# Side-Chain Preferences of a Nanobody Against a Fructilactobacillus DNA Packaging Protein

The target was a DNA packaging protein from Fructilactobacillus, or possibly one domain of it. Its modelled binding site combined a helical surface, a short strand and neighbouring loops.

Target sequence: MLLLNTDEDLNSLKDTLRILTDEDDSILRNYLNTAEVSLQTAVGKDFNGFYSNDDVKTLYRTACYALAGTLYTYRVSVTDSAQYPVNSTYDSIVGALRGMYLQAESEAENG

Starting nanobody, 120 residues: QVQLQESGGGLVQAGGSLRLSCAASGRTSSINAVAWFRQTPGKEREFVAAIILSNGTTLYADSVKGRLTISRGNAKNTVSLQMNVLKPDDTAVYYCAAIELTSRYLIFYWGQGTQVTVSS

Structure prediction before any mutation:
């Protein structure tokens, strides 16, 4: 499920990128959706409200904004493939989320 | 290197159904997710749906409102997009994308696209 699919999230992304116009709203939405695909791929699917936990959601949102910003900044036209470097902030947050996810899975199995 | 081939596009009347297929070849074990995007002339590619291959999680854009279903295909290394209750607004070139995540890069491999045309 896409979790950042609100106007507030789009506006927050725009604020992070210092974007003052609406011209790129559709492409920013697409990059935010793409960032969510990437985050849930790297971390795992939502279960037992994992992404609704305040600490998890804050980290998830921050990583998604960072990745969407990277996609937006490096959106140079490509033909058969596109490679977007991920930054250390994104990588660190993914690591933290994976650790929290493994612990949440362990508690669910033992519960 | 991953190559993708879409199929299943065509002309259909409004309210009808189509099933798109995306076949991957090459270094497919490195692929983490497969997504569908669509594009109309003069617009950017719009995210439609994705499936995360490790656990089957599916993600959908709001614009497709549960009318579209992404799933693993019957054939090896295939992903399908079942499209129901099609509307003229669904007319677009549909692109399959394979997504590889590494510690340093997010990598997309794109197919050539398949045309879907929905007539009133």
């Amino acid at each position: 499920m896409l979790l950042l699919n609100t106007d507030e999230d789009l506006n927050s992304l725009k604020d992070t990128l210092r974007i003052l116009t609406d011209e790129d709203d559709s492409i920013l939405r697409n990059y935010l959706n793409t960032a969510e695909v990437s985050l849930q791929t790297a971390v795992g699917k939502d279960f037992n409200g994992f992404y609704s936990n305040d600490d998890v959601k804050t980290l998830y949102r921050t990583a998604c904004y960072a990745l969407a910003g990277t996609l937006y900044t490096y959106r140079v036209s490509v033909t058969d493939s596109a490679q977007y470097p991920v930054n250390s902030t994104y990588d660190s947050i993914v690591g933290a989320l994976r650790g929290m996810y493994l612990q949440a899975e362990s508690e669910a199995e033992n519960g | 290197q991953v190559q993708l081939q879409e199929s299943g596009g065509g002309l259909v009347q409004a309210g009808g159904s189509l099933r798109l297929s995306c076949a991957a070849s090459g270094r497919t074990s490195s692929i983490n997710a497969v997504a569908w995007f669509r594009q109309t002339p003069g617009k950017e590619r719009e995210f439609v749906a994705a499936i995360i291959l490790s656990n089957g999680t599916t993600l959908y854009a709001d614009s497709v409102k549960g009318r579209l279903t992404i799933s693993r295909g019957n054939a090896k290394n295939t992903v399908s997009l079942q499209m129901n209750v099609l509307k003229p607004d669904d007319t677009a070139v549909y692109y399959c994308a394979a997504i590889e995540l590494t510690s340093r890069y997010l990598i997309f491999y794109w197919g050539q696209g398949t045309q879907v045309t929905v007539s009133s």

Numbering runs sequentially along each chain and follows no antibody scheme. All structures and effects on binding described here were computed, and none was measured in a laboratory.

Initially, the nanobody's CDR3 lay along target residues A82 to V86, while its framework and other CDRs met the helix bearing N30, V37 and T41. Each variant was made from the incumbent, the best design up to that point.

## 1. Position 106

The swap of L to I at position 106, in CDR3, was evaluated for its effect on binding, and the prediction was favorable. Both residues touched target L67 and formed a backbone hydrogen bond with Y84, but isoleucine exchanged contacts with S38 and L71 for one with V86. Binder Y109 also gained contact with target S81. Isoleucine's β-branched side chain favors extended backbones, which may have suited this strand pairing. The swap was kept.

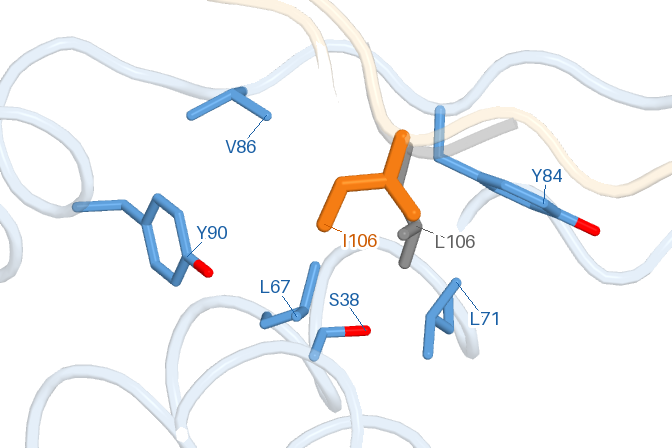
L to I at position 106, with the old side chain gray, the new one orange, and target residues including L67, Y84 and V86 blue. Only one of the repeated predictions is pictured each time, with dashes for its possible hydrogen bonds; the text goes by what most predictions agree on, which may be fewer bonds.

## 2. Positions 105 and 108

With Y to W at position 105 and F to W at position 108, both in CDR3, binding was expected to be weaker than the incumbent's. W105 extended its contacts from target P85 to Q83 and Y84, whereas W108 kept T34 and Y84 but lost L71. The larger ring may have fitted poorly at 108, although neither swap was tested alone. Both were discarded.

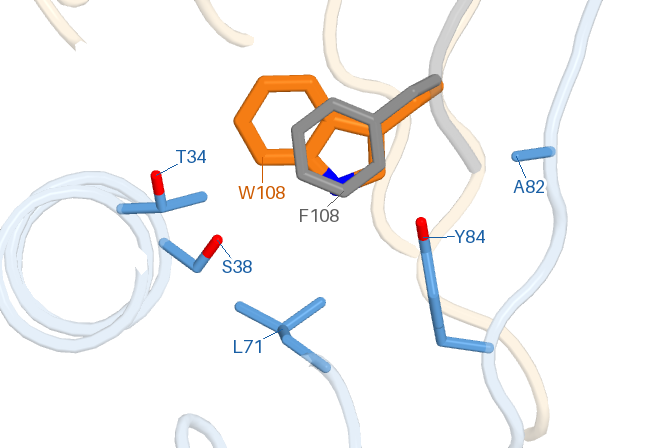
F to W at position 108, beside target T34, L71 and Y84.

## 3. Positions 104 and 107

Carrying R to W at position 104 and I to Y at position 107, the nanobody was predicted to bind more weakly than the incumbent. These CDR3 positions retained, respectively, a backbone hydrogen bond with target V86 and contact with Q83, while binder Y105 gained target Y84. The contacts did not explain the decline, and the incumbent stood.

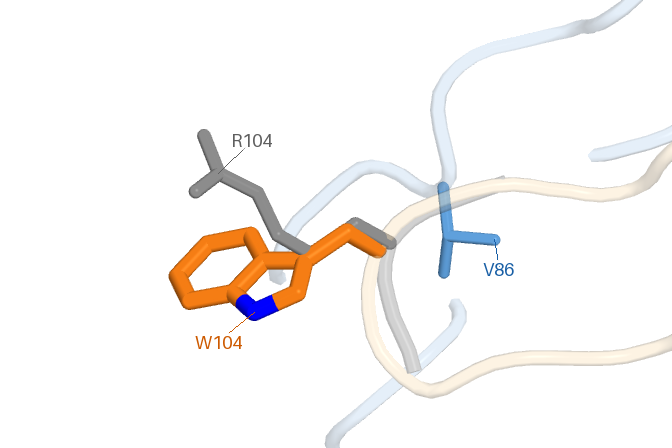
R to W at position 104, beside target V86.

## 4. Position 55

The swap of N to D at position 55, in CDR2, received a favorable binding prediction. Asparagine had only grazed target K45, whereas aspartate rested against it. Attraction between the new carboxylate and the positively charged lysine was a plausible cause. D55 was carried forward alongside I106.

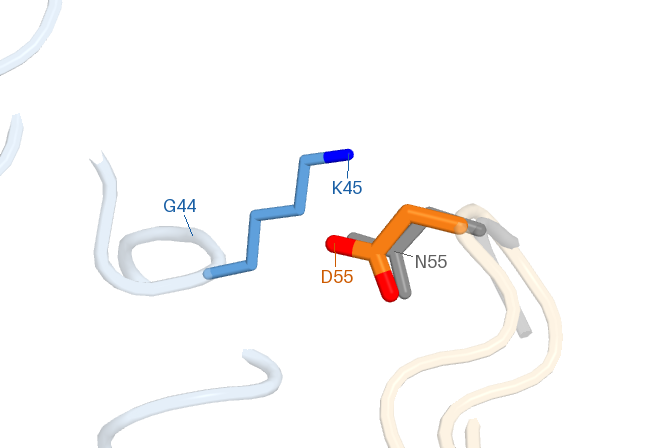
N to D at position 55, near target G44 and K45.

## 5. Positions 55 and 57

For the CDR2 variant with D to H at position 55 and T to Y at position 57, expected binding fell below the incumbent's. H55 still met target K45, but without a negative charge. Y57 touched K45 and hydrogen-bonded to the backbone of M1, where threonine had merely brushed Q40 and K45. Contact with target L2 passed from binder L59 to F47. Losing the charge pairing may have outweighed the gains, and neither swap was kept.

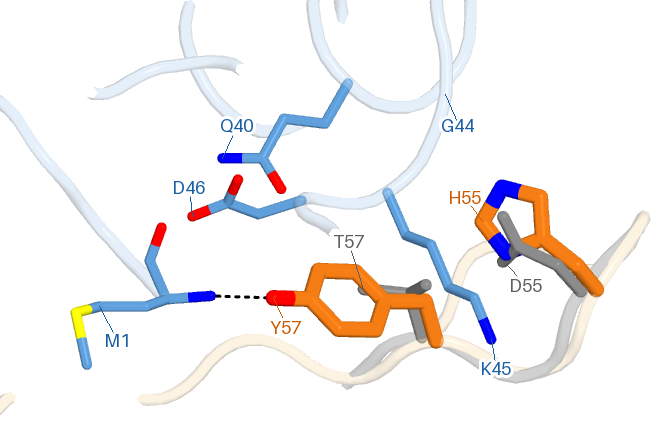
T to Y at position 57 and D to H at position 55, near target M1, Q40 and K45.

## 6. Position 103

With S to A at position 103, the nanobody was predicted to bind much like the incumbent. Either residue at this CDR3 position scarcely reached target V86 and D91, suggesting that the hydroxyl contributed little. S103 stayed.

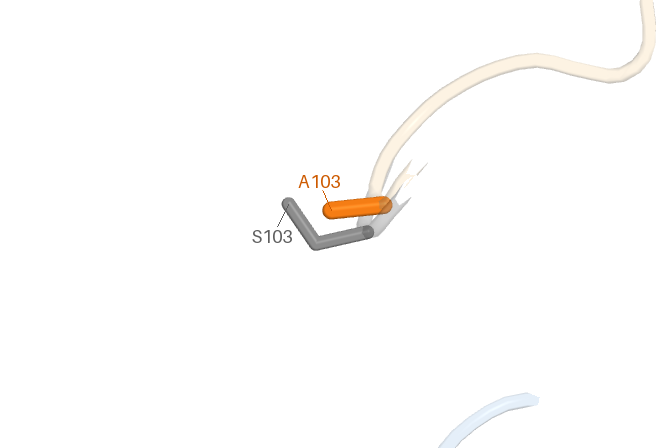
S to A at position 103, with no target residue close enough to be drawn.

## 7. Position 109

The swap of Y to N at position 109, in CDR3, was assessed, and its computed effect on binding was neutral. A hydrogen bond to target S81 replaced packing against that residue, and binder L101 gained contact with target S38. The exchange may have been roughly even. Y109 was retained.

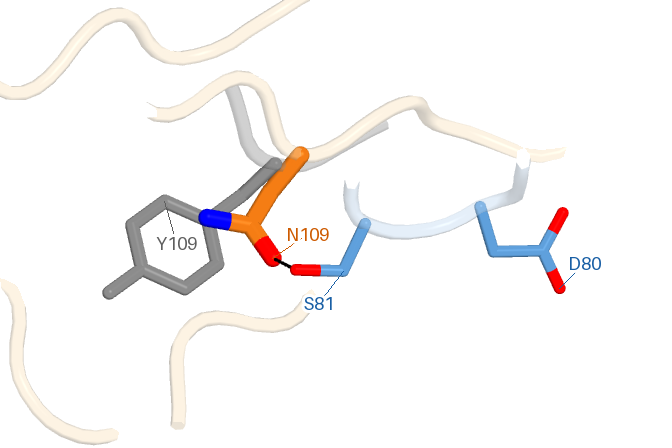
Y to N at position 109, beside target D80 and S81.

## 8. Positions 57 and 108

For T to K at position 57 in CDR2, combined with F to Q at position 108 in CDR3, binding was expected to be far weaker than the incumbent's. No reliable bound arrangement emerged, so new contacts could not be read. Lysine might have repelled nearby target K45, and polar glutamine might have replaced phenylalanine poorly against T34 and Y84. These effects could not be separated, and both swaps were dropped.

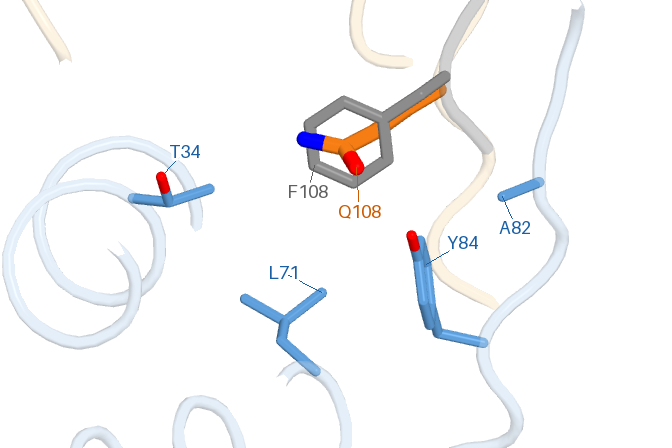
F to Q at position 108, with target T34, L71, A82 and Y84.

## 9. Position 59

Carrying L to Y at position 59, in CDR2, the nanobody was modelled as a far weaker binder than the incumbent. Tyrosine preserved leucine's contacts with target M1, L2, V37 and Q40 and added a hydrogen bond to Q40, while binder F47 gained target L2. However, binder I52 lost target Q40, D55 lost target K45, and D62 lost its hydrogen bond to target N5. The larger ring seemed to gain its bond by disturbing the surrounding interface. L59 remained.

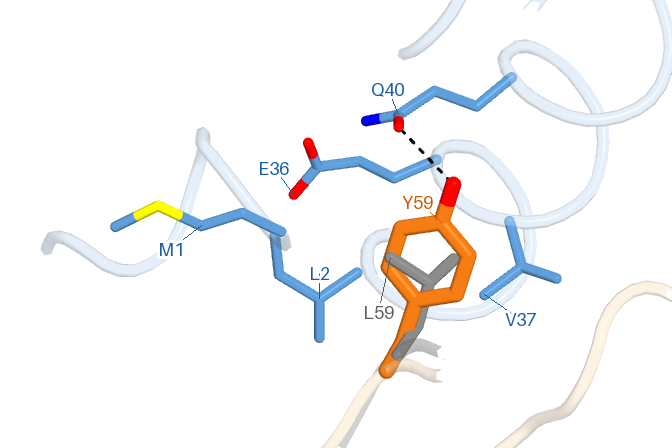
L to Y at position 59, among target M1, L2, V37 and Q40.

## 10. Positions 58 and 107

The swaps of T to A at position 58, in CDR2, and I to T at position 107, in CDR3, were evaluated together, and the prediction was favorable. Position 58 gave up a marginal contact with target M1. T107 stayed against target Q83 and added a hydrogen bond to it, as suits a β-branched residue bearing a hydroxyl. Binder L101 gained target S38, and W110 hydrogen-bonded to the backbone of target D80. Neither swap could be credited alone, and both joined the incumbent.

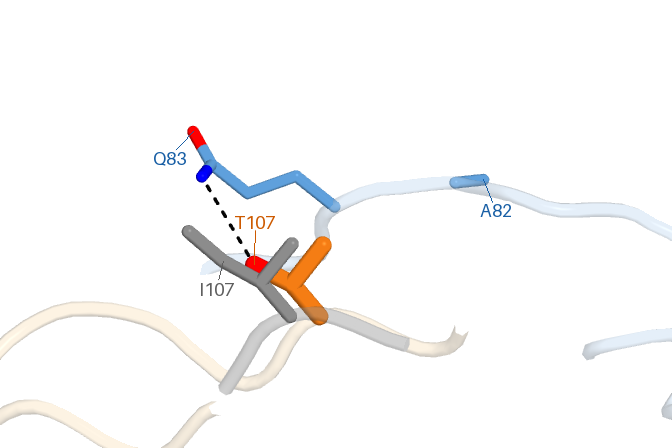
I to T at position 107, beside target A82 and Q83.

## 11. Position 52

For the variant with I to R at position 52, in CDR2, expected binding was much weaker than the incumbent's. Isoleucine had rested on target Q40 and T41, but the arginine variant could not be placed with confidence. A long, charged side chain may have been hard to accommodate in this sequence background. I52 was retained.

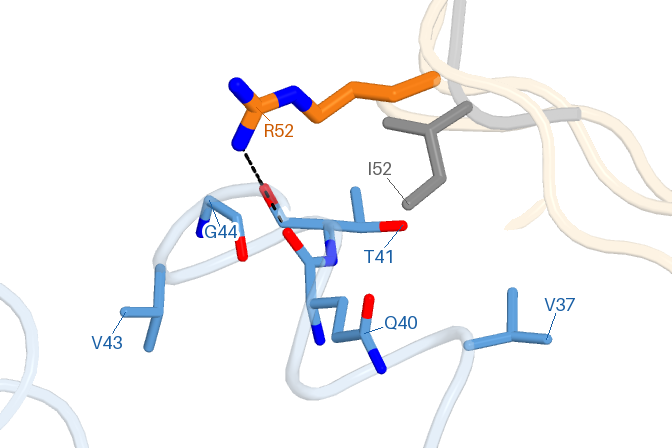
I to R at position 52, with target V37, Q40 and T41.

## 12. Positions 106 and 107

With I to L at position 106 and T to I at position 107, the nanobody was predicted to bind less well than the incumbent. Restoring these original CDR3 residues preserved the backbone bond with target Y84, but cost position 106 its packing against Y84 and V86, and position 107 its hydrogen bond to Q83. This agreed with variants 1 and 10, and the reversal was rejected.

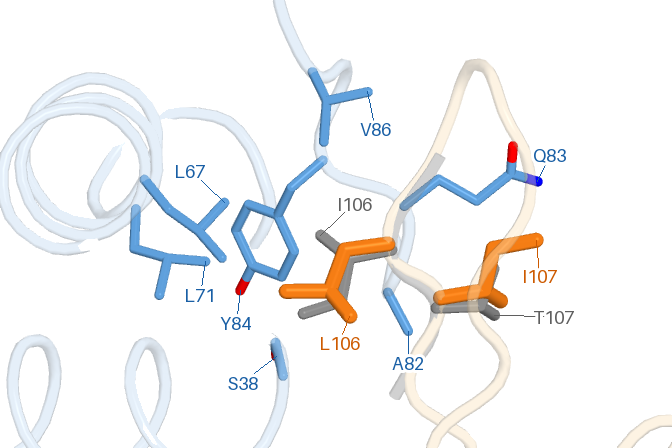
I to L at position 106 and T to I at position 107, near target L67, Q83, Y84 and V86.

## 13. Position 108

The swap of F to I at position 108 was computed to be neutral for binding. Isoleucine kept the backbone hydrogen bond with target A82 but lost the ring's contacts with T34, L71 and Y84. Binder L101 also lost target T41, and W110 its bond to target D80. The contacts did not explain this tolerance, though an aromatic ring appeared dispensable. F108 stayed.

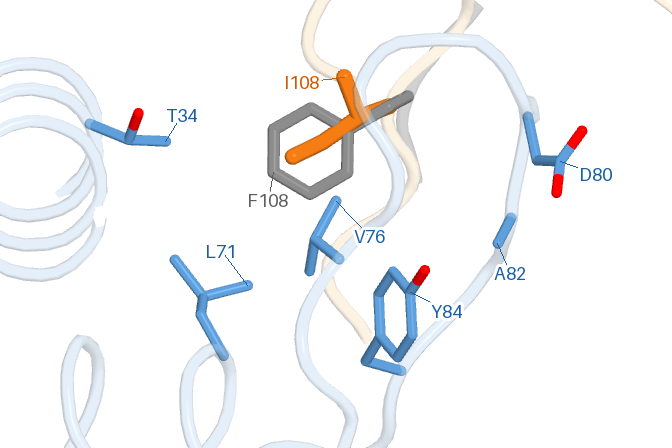
F to I at position 108, with target T34, L71, A82 and Y84.

## 14. Position 104

For R to S at position 104, binding was expected to be on par with the incumbent's. The hydrogen bond with target V86 survived, presumably because it involved only backbone atoms, although binder W110 lost its bond to target D80. The incumbent was unchanged.

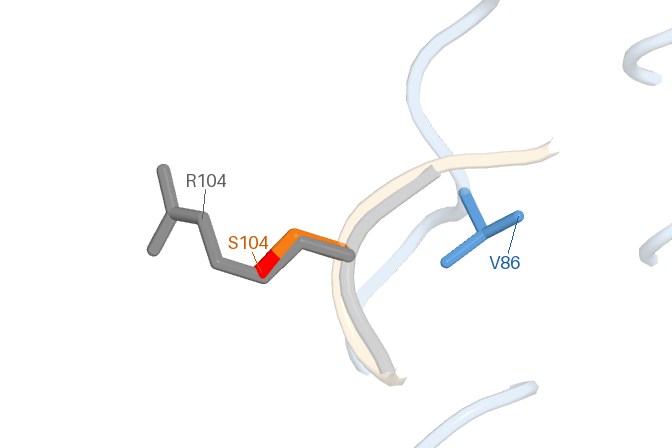
R to S at position 104, beside target V86.

## 15. Positions 32 and 52

Carrying N to D at position 32, in CDR1, and I to R at position 52, the nanobody was predicted to bind about as well as the incumbent. D32 made only glancing contact with target T41, where asparagine had packed. R52 lost Q40 but touched T41 and hydrogen-bonded to its backbone. Binder A33, T57 and Y109 gained contacts, while the links from D55 to target K45, L59 to L2, and W110 to D80 disappeared. Since arginine alone had fared far worse, D32 apparently compensated, perhaps by balancing its charge. The pair was not adopted.

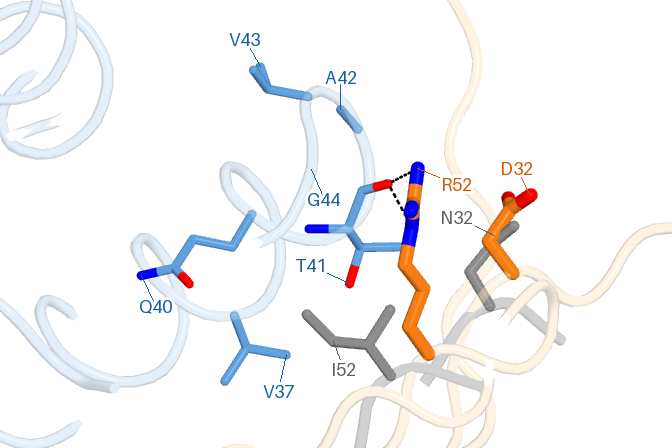
I to R at position 52 and N to D at position 32, near target Q40, T41 and A42.

## 16. Position 52

The swap of I to Y at position 52 was evaluated, and the binding prediction was strongly unfavorable. No dependable complex was obtained. The rigid ring may have crowded target Q40 and T41, against which isoleucine had fitted, and the swap was discarded.

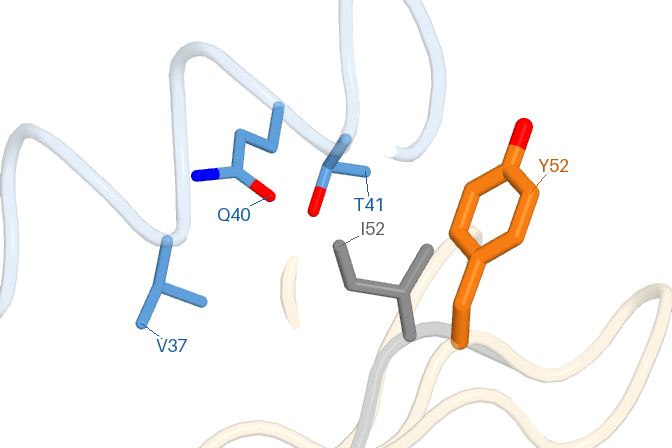
I to Y at position 52, with target V37, Q40 and T41.

## The resulting design and the target's preferences

The best design overall was variant 10, which differed from the start at D55, A58, I106 and T107. It was predicted to bind far better than the starting nanobody, with moderate confidence in its modelled interface.

Final sequence: QVQLQESGGGLVQAGGSLRLSCAASGRTSSINAVAWFRQTPGKEREFVAAIILSDGTALYADSVKGRLTISRGNAKNTVSLQMNVLKPDDTAVYYCAAIELTSRYITFYWGQGTQVTVSS

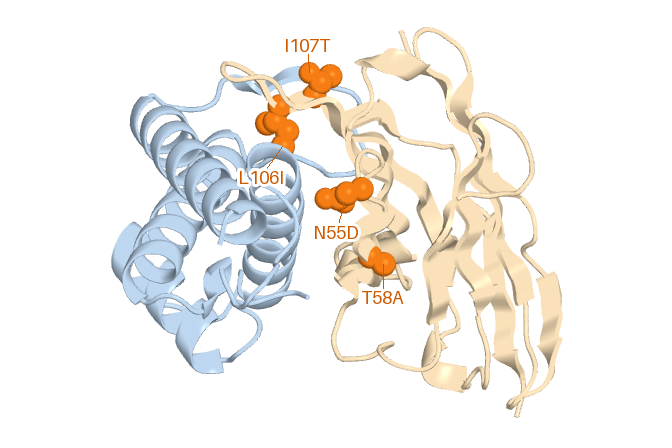
The whole final complex, with the target pale blue, the binder pale orange, and side chains that differ from the start as orange spheres.

The predictions favored a CDR3 whose backbone at 104, 106 and 108 paired with target V86, Y84 and A82. Isoleucine was preferred to leucine at 106, against target L67 and V86. Threonine at 107 offered target Q83 a hydrogen bond, though its benefit was never isolated. Position 108 accepted hydrophobic F or I, and 103, 104 and 109 tolerated smaller residues.

On the helical side, where framework F47 met target N30, N33 and V37, the predictions favored aliphatic side chains at 52 and 59 and an acidic one at 55, facing target K45. They argued against tyrosine at 52 or 59, arginine at 52 without D32, and K57 combined with Q108. Every variant that introduced a tryptophan or tyrosine was predicted to bind worse, even when it added a hydrogen bond.